The nanobody described here covers a surface of FlgA, the flagellar basal body P-ring formation protein from Rhodobacterales, that is made mostly of loops, with a few strand residues. Hydrophobic side chains, acidic and basic groups and exposed backbone all lie within this patch.

Target sequence: MQRLVLLCLAAFLAAPPARAGTVVPARPIRGQSILTAGDLTLSDADTPGALSSIEEAVGKEAKVTLYTGRPILVNQIGEPALVERNQLVRMTYADGRLSITAEGRALDRAGVGEEVRVMNLTSRQVVTGQVTPRGGVMVAR

Starting nanobody: DVQLQESGGGLVQAGGSLRLSCAASGSILSFYLMGWWRQAPGKEREFVARINGGGNTRLADSVKGRFTISIDSAENTLALQMNRLKPEDTAVYYCFAYDGGSYWGQGTQVTVSS

Predicted structure:
């Protein structure tokens, strides 16, 4: 009896969990929500393209509604949006030492480092750039 | 390590106003995004307002026209001005900041009596 109790305590201390799991929502998560650790849990499923680390998901944004128990795909989360659809943004065209700024209208919702389509309000051209840390758009040429 | 501390909560009558502040231990200019979430008893934490580094803001539909989010760079604080408060605004209000990592304050209680 006492030897069995000691073995149970040792097993408790030495029980390493399997880490090949898939991150799933513990509850429904609306699109545009910021993920918290309490929103997420691990499942034993092994789904290609699915997120496998709760830590890497915390603080990211759900890009679509996520449903309880369904594997979260890497492309269903991303950076918290800094730029909203129809938002006026400052566009910067940079090629080496030359930098030109213009005003644009964002056509997508996007976070830092993510691509966003922007209509240049002067030329009416739609270009793709990357969202900067301050919520502008950098267009590489 | 980033520390966020909220202040300005309290008890207020419906129709009244409160101003919440969030002090950051690091430079507020280093964050890509700051904002306010709230959590009522028995409910999930919900979005209230956010502001990005360029000053662009977004507010939840339930608070548009009543709440204003702003940054005070001189005080290195984030503020939430709450006007025309309703009993359904009663919640713990949390400051949030993001710079690639996510940071939450401990929260401040706002209670709106009818």
């Amino acid at each position: 009896m006492q030897r069995l109790v000691l073995l149970c305590l040792a097993a408790f201390l030495a029980a390493p969990p399997a880490r090949a799991g898939t991150v799933v929502p513990a509850r429904p998560i609306r699109g545009q929500s910021i993920l918290t650790a309490g929103d997420l849990t691990l499942s034993d499923a092994d789904t290609p393209g699915a997120l496998s680390s709760i830590e890497e998901a915390v603080g990211k944004e759900a890009k679509v509604t996520l449903y309880t128990g369904r594997p979260i795909l890497v492309n269903q989360i991303g950076e918290p949006a800094l730029v909203e659809r129809n938002q006026l943004v400052r566009m910067t065209y940079a090629d080496g030492r030359l930098s030109i700024t213009a005003e644009g209208r964002a056509l997508d919702r996007a976070g830092v480092g993510e691509e966003v389509r922007v209509m240049n309000l002067t030329s009416r051209q739609v270009v793709t750039g990357q969202v900067t840390p301050r919520g502008g758009v950098m267009v590489a040429r | 390590d980033v520390q966020l501390q909220e202040s300005g909560g309290g008890l207020v009558q419906a129709g009244g106003s409160l101003r919440l502040s969030c002090a950051a231990s690091g430079s507020i200019l280093s964050f890509y995004l700051m904002g306010w979430w709230r959590q009522a008893p028995g409910k999930e934490r919900e979005f209230v307002a956010r502001i990005n580094g360029g000053g662009n803001t977004r507010l939840a539909d339930s608070v548009k026209g009543r709440f204003t989010i702003s940054i005070d760079s001189a005080e290195n604080t984030l503020a939430l001005q709450m006007n025309r408060l309703k009993p359904e605004d009663t919640a713990v209000y949390y400051c949030f900041a993001y710079d690639g990592g996510s940071y939450w304050g401990q929260g401040t209680q706002v209670t709106v009596s009818s």

All structures and outcomes below come from computation, and none has been checked in the laboratory. Both chains are numbered sequentially, without an antibody scheme. Each step makes substitutions in the template, meaning the best nanobody design so far, and is compared with it.

## Step 1: positions 55 and 102

With p.Gly55Glu + p.Ser102Glu, predicted affinity falls sharply. In the template, CDR2 Gly55 has no lasting contact, while CDR3 Ser102 rests against target Gly59. The variant cannot be placed reliably on the target. Added bulk or negative charge may be responsible, at either site.

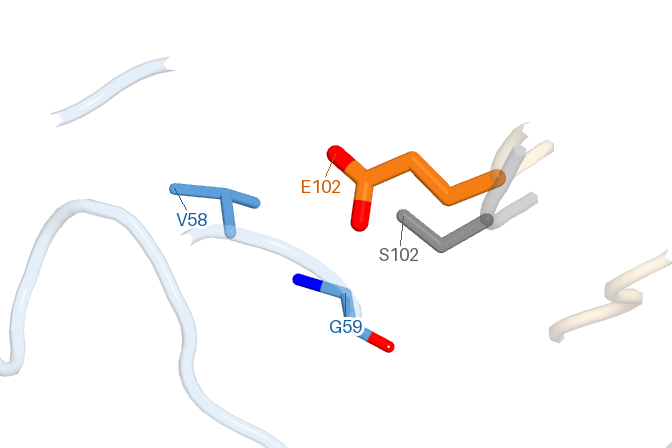
Close-up of p.Ser102Glu, with the old side chain in gray, the new one in orange and target Val58 and Gly59 in blue. Only one of the repeated predictions is pictured each time, with dashes for its possible hydrogen bonds; the text follows the consensus of the predictions, so the two can differ.

## Step 2: position 53

The substitution p.Gly53Tyr is expected to hurt greatly. The backbone of CDR2 Gly53 hydrogen-bonds to target Arg134, and with tyrosine no dependable binding geometry emerges. Glycine permits tight turns and close approach, either of which this loop may need.

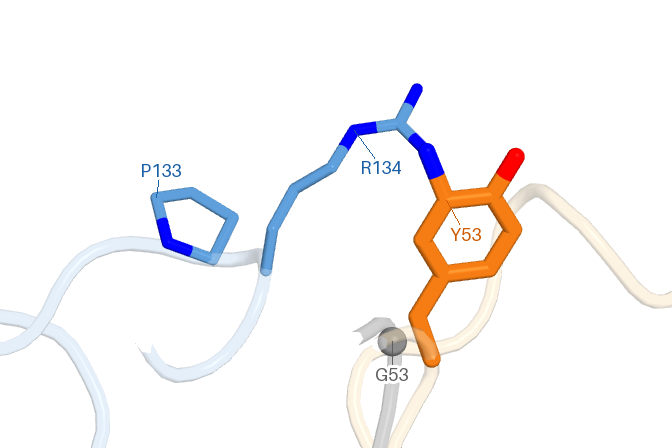
The p.Gly53Tyr site beside target Pro133 and Arg134.

## Step 3: positions 52 and 58

The CDR2 pair p.Asn52Tyr + p.Arg58Val is computed to be strongly unfavorable. Binder Asn52 hydrogen-bonds to the backbone of target Leu82, and binder Arg58 forms a salt bridge with target Glu84. Valine cannot make that bridge, and tyrosine is much larger than asparagine. The variant's placement is uncertain, and this step cannot separate the two effects.

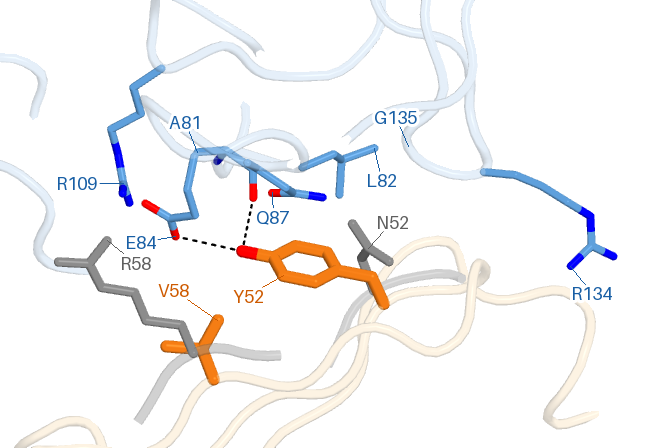
View of p.Asn52Tyr + p.Arg58Val with target Leu82, Glu84 and Arg109.

## Step 4: positions 54 and 96

Predicted affinity falls steeply with p.Gly54Pro + p.Phe96Leu. CDR2 Gly54 shares a main-chain hydrogen bond with target Arg134, and CDR3 Phe96 lies against target Ile34. No convincing complex is found for the variant. Proline, rigid and lacking an amide hydrogen, could disturb the loop, while leucine could cover the isoleucine less well.

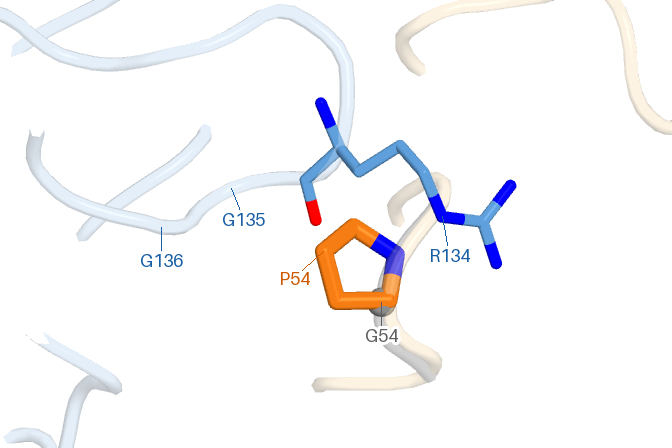
The p.Gly54Pro site, overlaid on the template's pose, near target Arg134, Gly135 and Gly136.

## Step 5: positions 32 and 53

Together, p.Tyr32Ile + p.Gly53Asp are expected to hurt badly. CDR1 Tyr32 covers a hydrophobic patch of target Leu82, Val112 and Pro133. The variant's contacts cannot be trusted, but in light of step 2, losing binder Gly53 beside target Arg134 is a plausible cause.

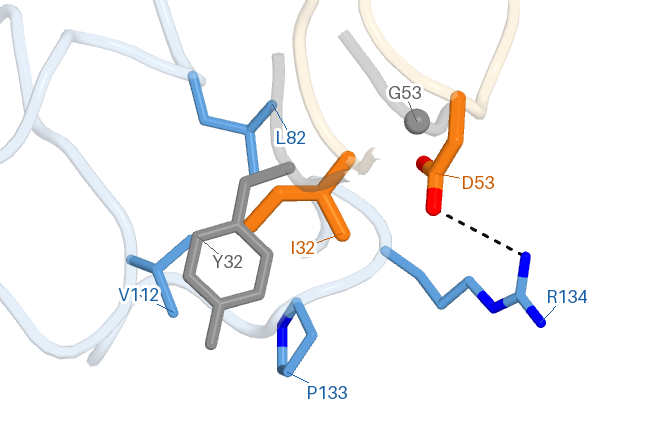
View of p.Tyr32Ile + p.Gly53Asp with target Leu82, Val112, Pro133 and Arg134.

## Step 6: positions 32 and 54

The pair p.Tyr32Asp + p.Gly54Ala leaves predicted affinity essentially unchanged, and the template is kept. Binder Asp32 still touches target Leu82 and Pro133, gives up Val112, and now meets target Arg134, hydrogen-bonding to its backbone. Binder Ala54 retains the main-chain bond to that arginine, so a methyl group appears to fit. Elsewhere, gains and losses may cancel: binder Arg50 gains a hydrogen bond to target Ala81, while binder Tyr98 loses one to target Lys60.

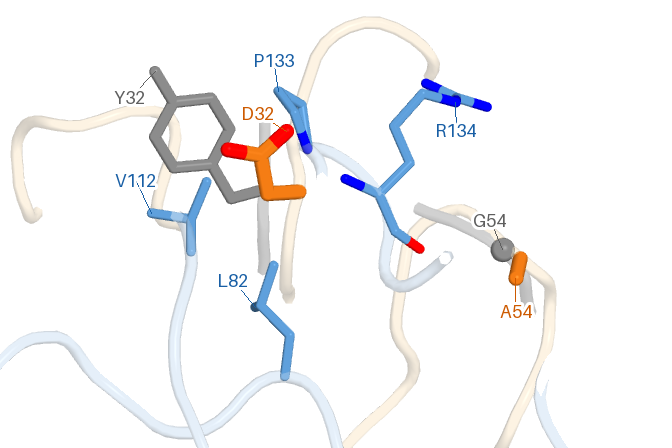
The p.Tyr32Asp + p.Gly54Ala sites among target Leu82, Val112, Pro133 and Arg134.

## Step 7: position 52

On its own, p.Asn52Tyr is computed to be highly unfavorable. The small amide that bonds to the backbone of target Leu82 is removed, and the nanobody has no well-defined placement. The ring is probably too large for this spot. This substitution would suffice to explain step 3, leaving the effect of binder Val58 unknown.

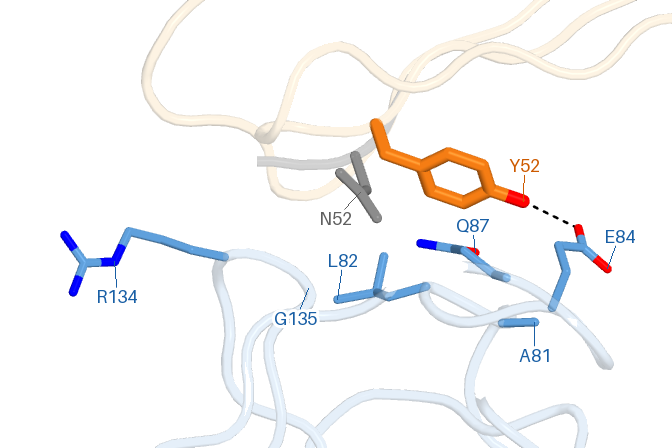
Close-up of p.Asn52Tyr near target Ala81, Leu82 and Glu84.

## Step 8: position 98

Predicted affinity falls with p.Tyr98Phe. CDR3 Tyr98 hydrogen-bonds to target Lys60 and Glu79 and lies against target Glu79 and Pro80. Phenylalanine touches target Pro80 and Val112 but, lacking the hydroxyl, makes neither bond. New hydrogen bonds from binder Arg58 to target Gln32 and from binder Ser102 to target Gly59 apparently do not compensate.

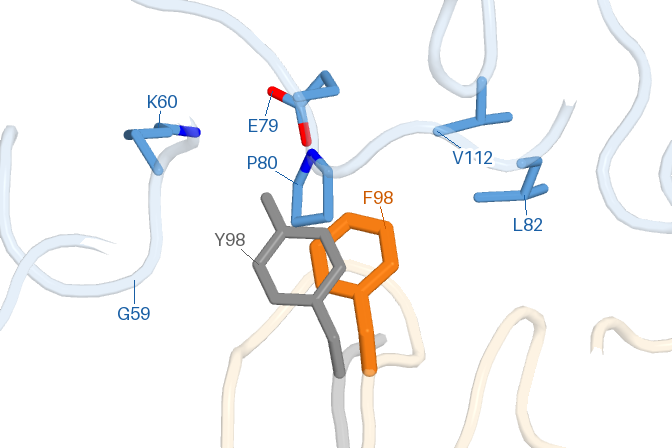
The p.Tyr98Phe site with target Lys60, Glu79, Pro80 and Val112.

## Step 9: position 58

The substitution p.Arg58Phe is expected to help, and the variant becomes the template. Binder Arg58 pairs with target Glu84 but also sits near the positive target Arg109. Phenylalanine gives up the salt bridge while still lying against the glutamate, so relief of repulsion may outweigh the loss. Binder Arg50 also settles against target Glu84 and bonds to the backbone of target Ala81, although it now approaches target Arg109 itself.

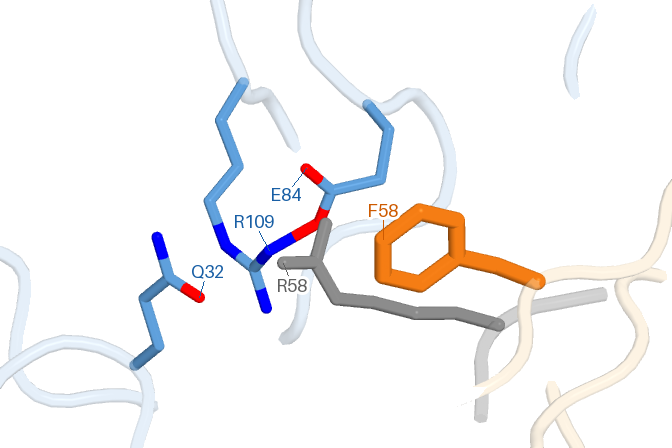
View of p.Arg58Phe with target Gln32, Glu84 and Arg109.

## Step 10: positions 32 and 56

On the template carrying Phe58, p.Tyr32Leu + p.Asn56Lys is computed to be unfavorable. Leucine meets the same target residues as tyrosine: Leu82, Val112 and Pro133. CDR2 position 56 only grazes the target near Gln87, before and after. The contacts do not explain the decline.

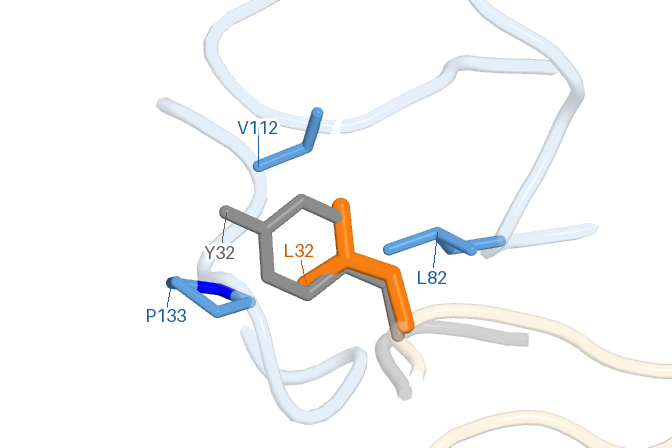
Close-up of p.Tyr32Leu beside target Leu82, Val112 and Pro133.

## Step 11: positions 50 and 100

With p.Arg50Tyr + p.Gly100Tyr, predicted affinity falls a long way. CDR2 Arg50 supplies a salt bridge to target Glu84, whereas CDR3 Gly100 merely brushes target Lys60. The variant has no credible bound arrangement. Losing the charge pair is a likely cause, though the ring at binder position 100 may also interfere.

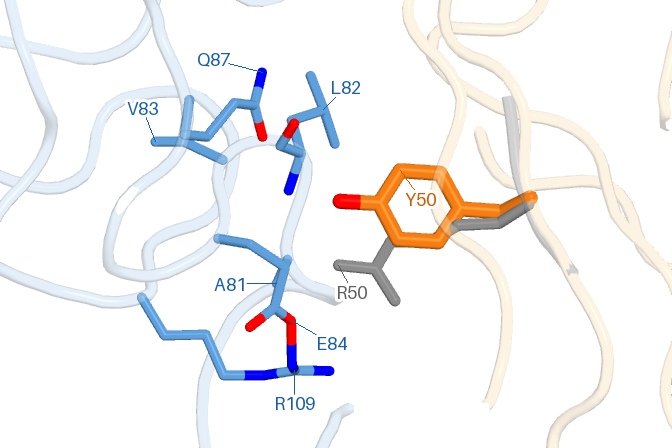
The p.Arg50Tyr site, superimposed on the template's pose, with target Ala81, Glu84 and Arg109.

## Step 12: positions 33 and 98

The combination p.Leu33Glu + p.Tyr98His is expected to hurt severely. CDR1 Leu33 lightly touches target Pro80, Ala81 and Leu82, a nonpolar stretch that may resist a charge. Histidine may be too short to reproduce the tyrosine's bonds to target Lys60 and Glu79. Without a reliable model of the complex, both ideas remain tentative.

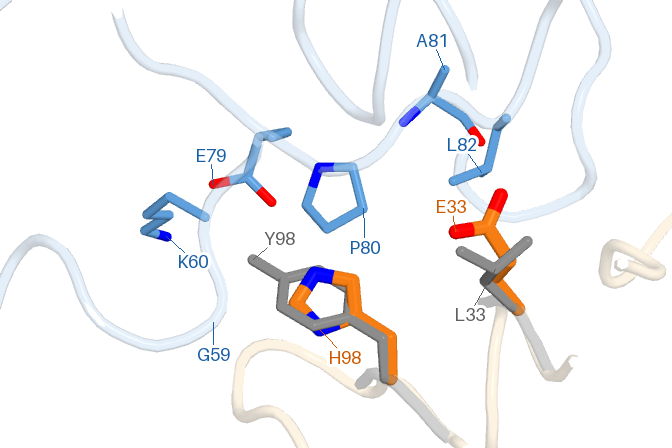
View of p.Leu33Glu + p.Tyr98His, overlaid on the template's pose, with target Lys60, Glu79, Pro80 and Leu82.

## Step 13: positions 50 and 102

With p.Arg50Lys + p.Ser102Ala, predicted affinity rises sharply, and both substitutions join Phe58 in the template. Lysine keeps arginine's salt bridge to target Glu84, its bond to the backbone of target Ala81 and its proximity to target Arg109. Alanine, like serine, rests on target Gly59, and binder Asn52 now fits snugly against target Leu82. The slimmer cation or the less polar alanine may fit better, but such similar contacts hardly explain so large a gain, and neither substitution can take sole credit.

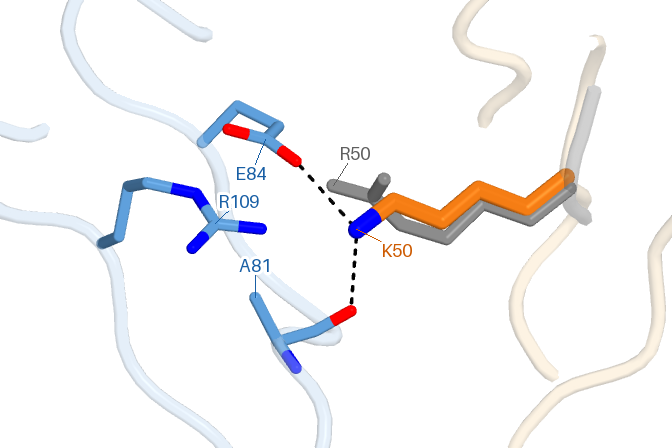
Close-up of p.Arg50Lys with target Ala81, Glu84 and Arg109.

## Step 14: positions 50 and 53

The pair p.Lys50Leu + p.Gly53Asp is computed to be very unfavorable. Leucine cannot replace lysine's polar bonds to target Ala81 and Glu84, and aspartate again displaces the glycine beside target Arg134. Either could explain why the variant's binding geometry is unresolved.

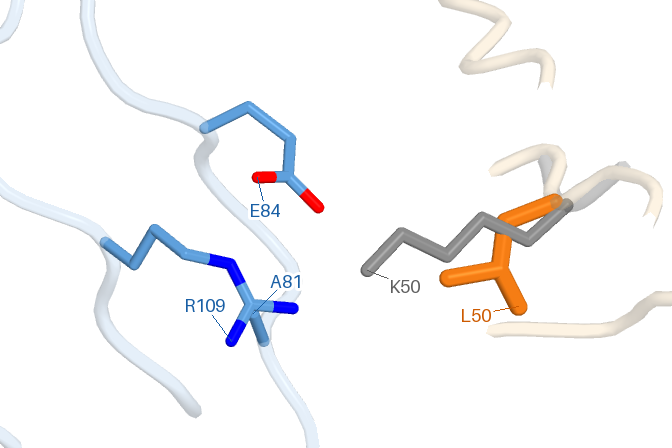
The p.Lys50Leu site, superimposed on the template's pose, near target Ala81, Glu84 and Arg109.

## Step 15: position 50

Taken alone, p.Lys50His is expected to hurt greatly. Histidine only skims target Ala81 and Glu84, making neither the hydrogen bond nor the salt bridge, and binder Asn52 loses its close fit against target Leu82. Shorter and mostly neutral, histidine seems to lack the necessary reach and charge.

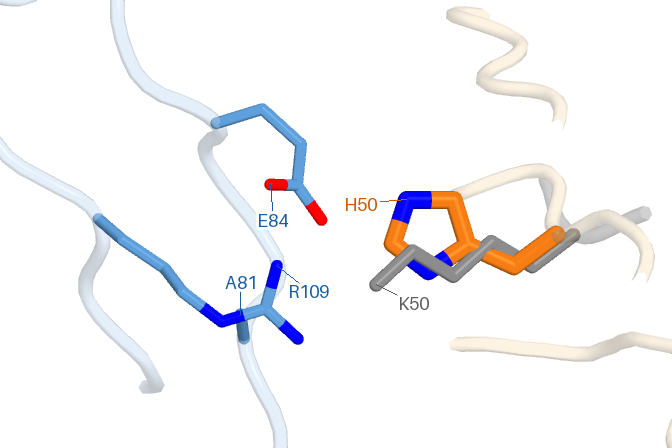
View of p.Lys50His beside target Ala81, Glu84 and Arg109.

## Step 16: positions 50 and 55

Predicted affinity falls with p.Lys50Arg + p.Gly55Glu. Arginine keeps the salt bridge to target Glu84 but loses the bond to target Ala81, while binder position 55 still has no stable partner. The loop seems to shift: binder Asn52 switches its backbone partner from target Leu82 to Ala81, and binder Gly54 loses its bond to target Arg134. This fits a preference for lysine, although the glutamate could also alter the loop.

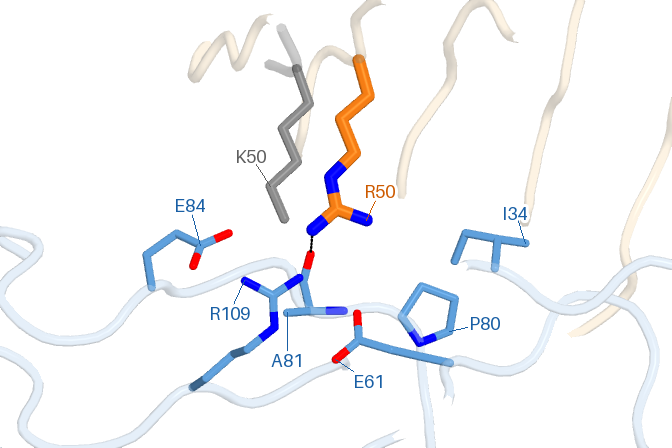
The p.Lys50Arg site with target Pro80, Ala81, Glu84 and Arg109.

## What this surface asks of a binder

The best design carries p.Arg50Lys + p.Arg58Phe + p.Ser102Ala. Its interface is modelled with confidence, and its predicted affinity is far above that of the starting nanobody.

Final nanobody: DVQLQESGGGLVQAGGSLRLSCAASGSILSFYLMGWWRQAPGKEREFVAKINGGGNTFLADSVKGRFTISIDSAENTLALQMNRLKPEDTAVYYCFAYDGGAYWGQGTQVTVSS

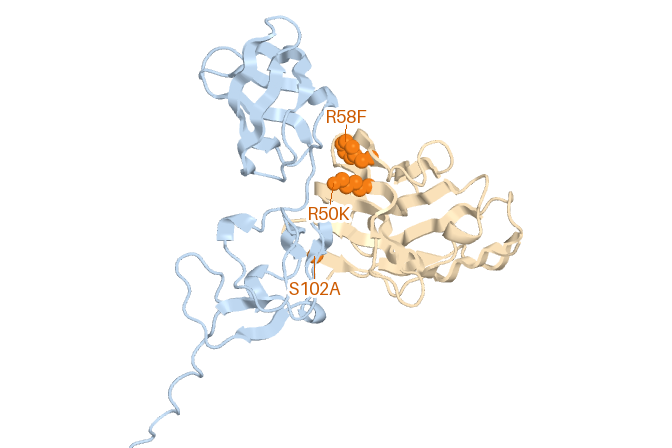
The final complex, with the target in pale blue, the binder in pale orange and side chains that differ from the start as orange spheres.

In the binder's CDR2, the predictions favor a long, positive side chain at position 50 to reach target Glu84 and the Ala81 backbone, with lysine in the best design. At binder position 58, near target Arg109, they prefer neutral phenylalanine to arginine. Binder Asn52, Gly53 and a small residue at 54 hold the loop against target Leu82 and Arg134.

In CDR3, they favor Tyr98, whose hydroxyl links target Lys60 and Glu79, and a small residue at 102 against target Gly59. Binder Trp37, Phe96 and Trp104 give aromatic cover to target Ile34, though none is varied alone. Binder Tyr32 covers the hydrophobic patch around target Leu82 but appears less strictly required.

The models argue against bulk at binder positions 52 and 53, a short or uncharged residue at 50, and loss of the hydroxyl at 98. Proline at 54 and glutamate at 33, 55 or 102 also call for caution, although each appears only alongside another substitution.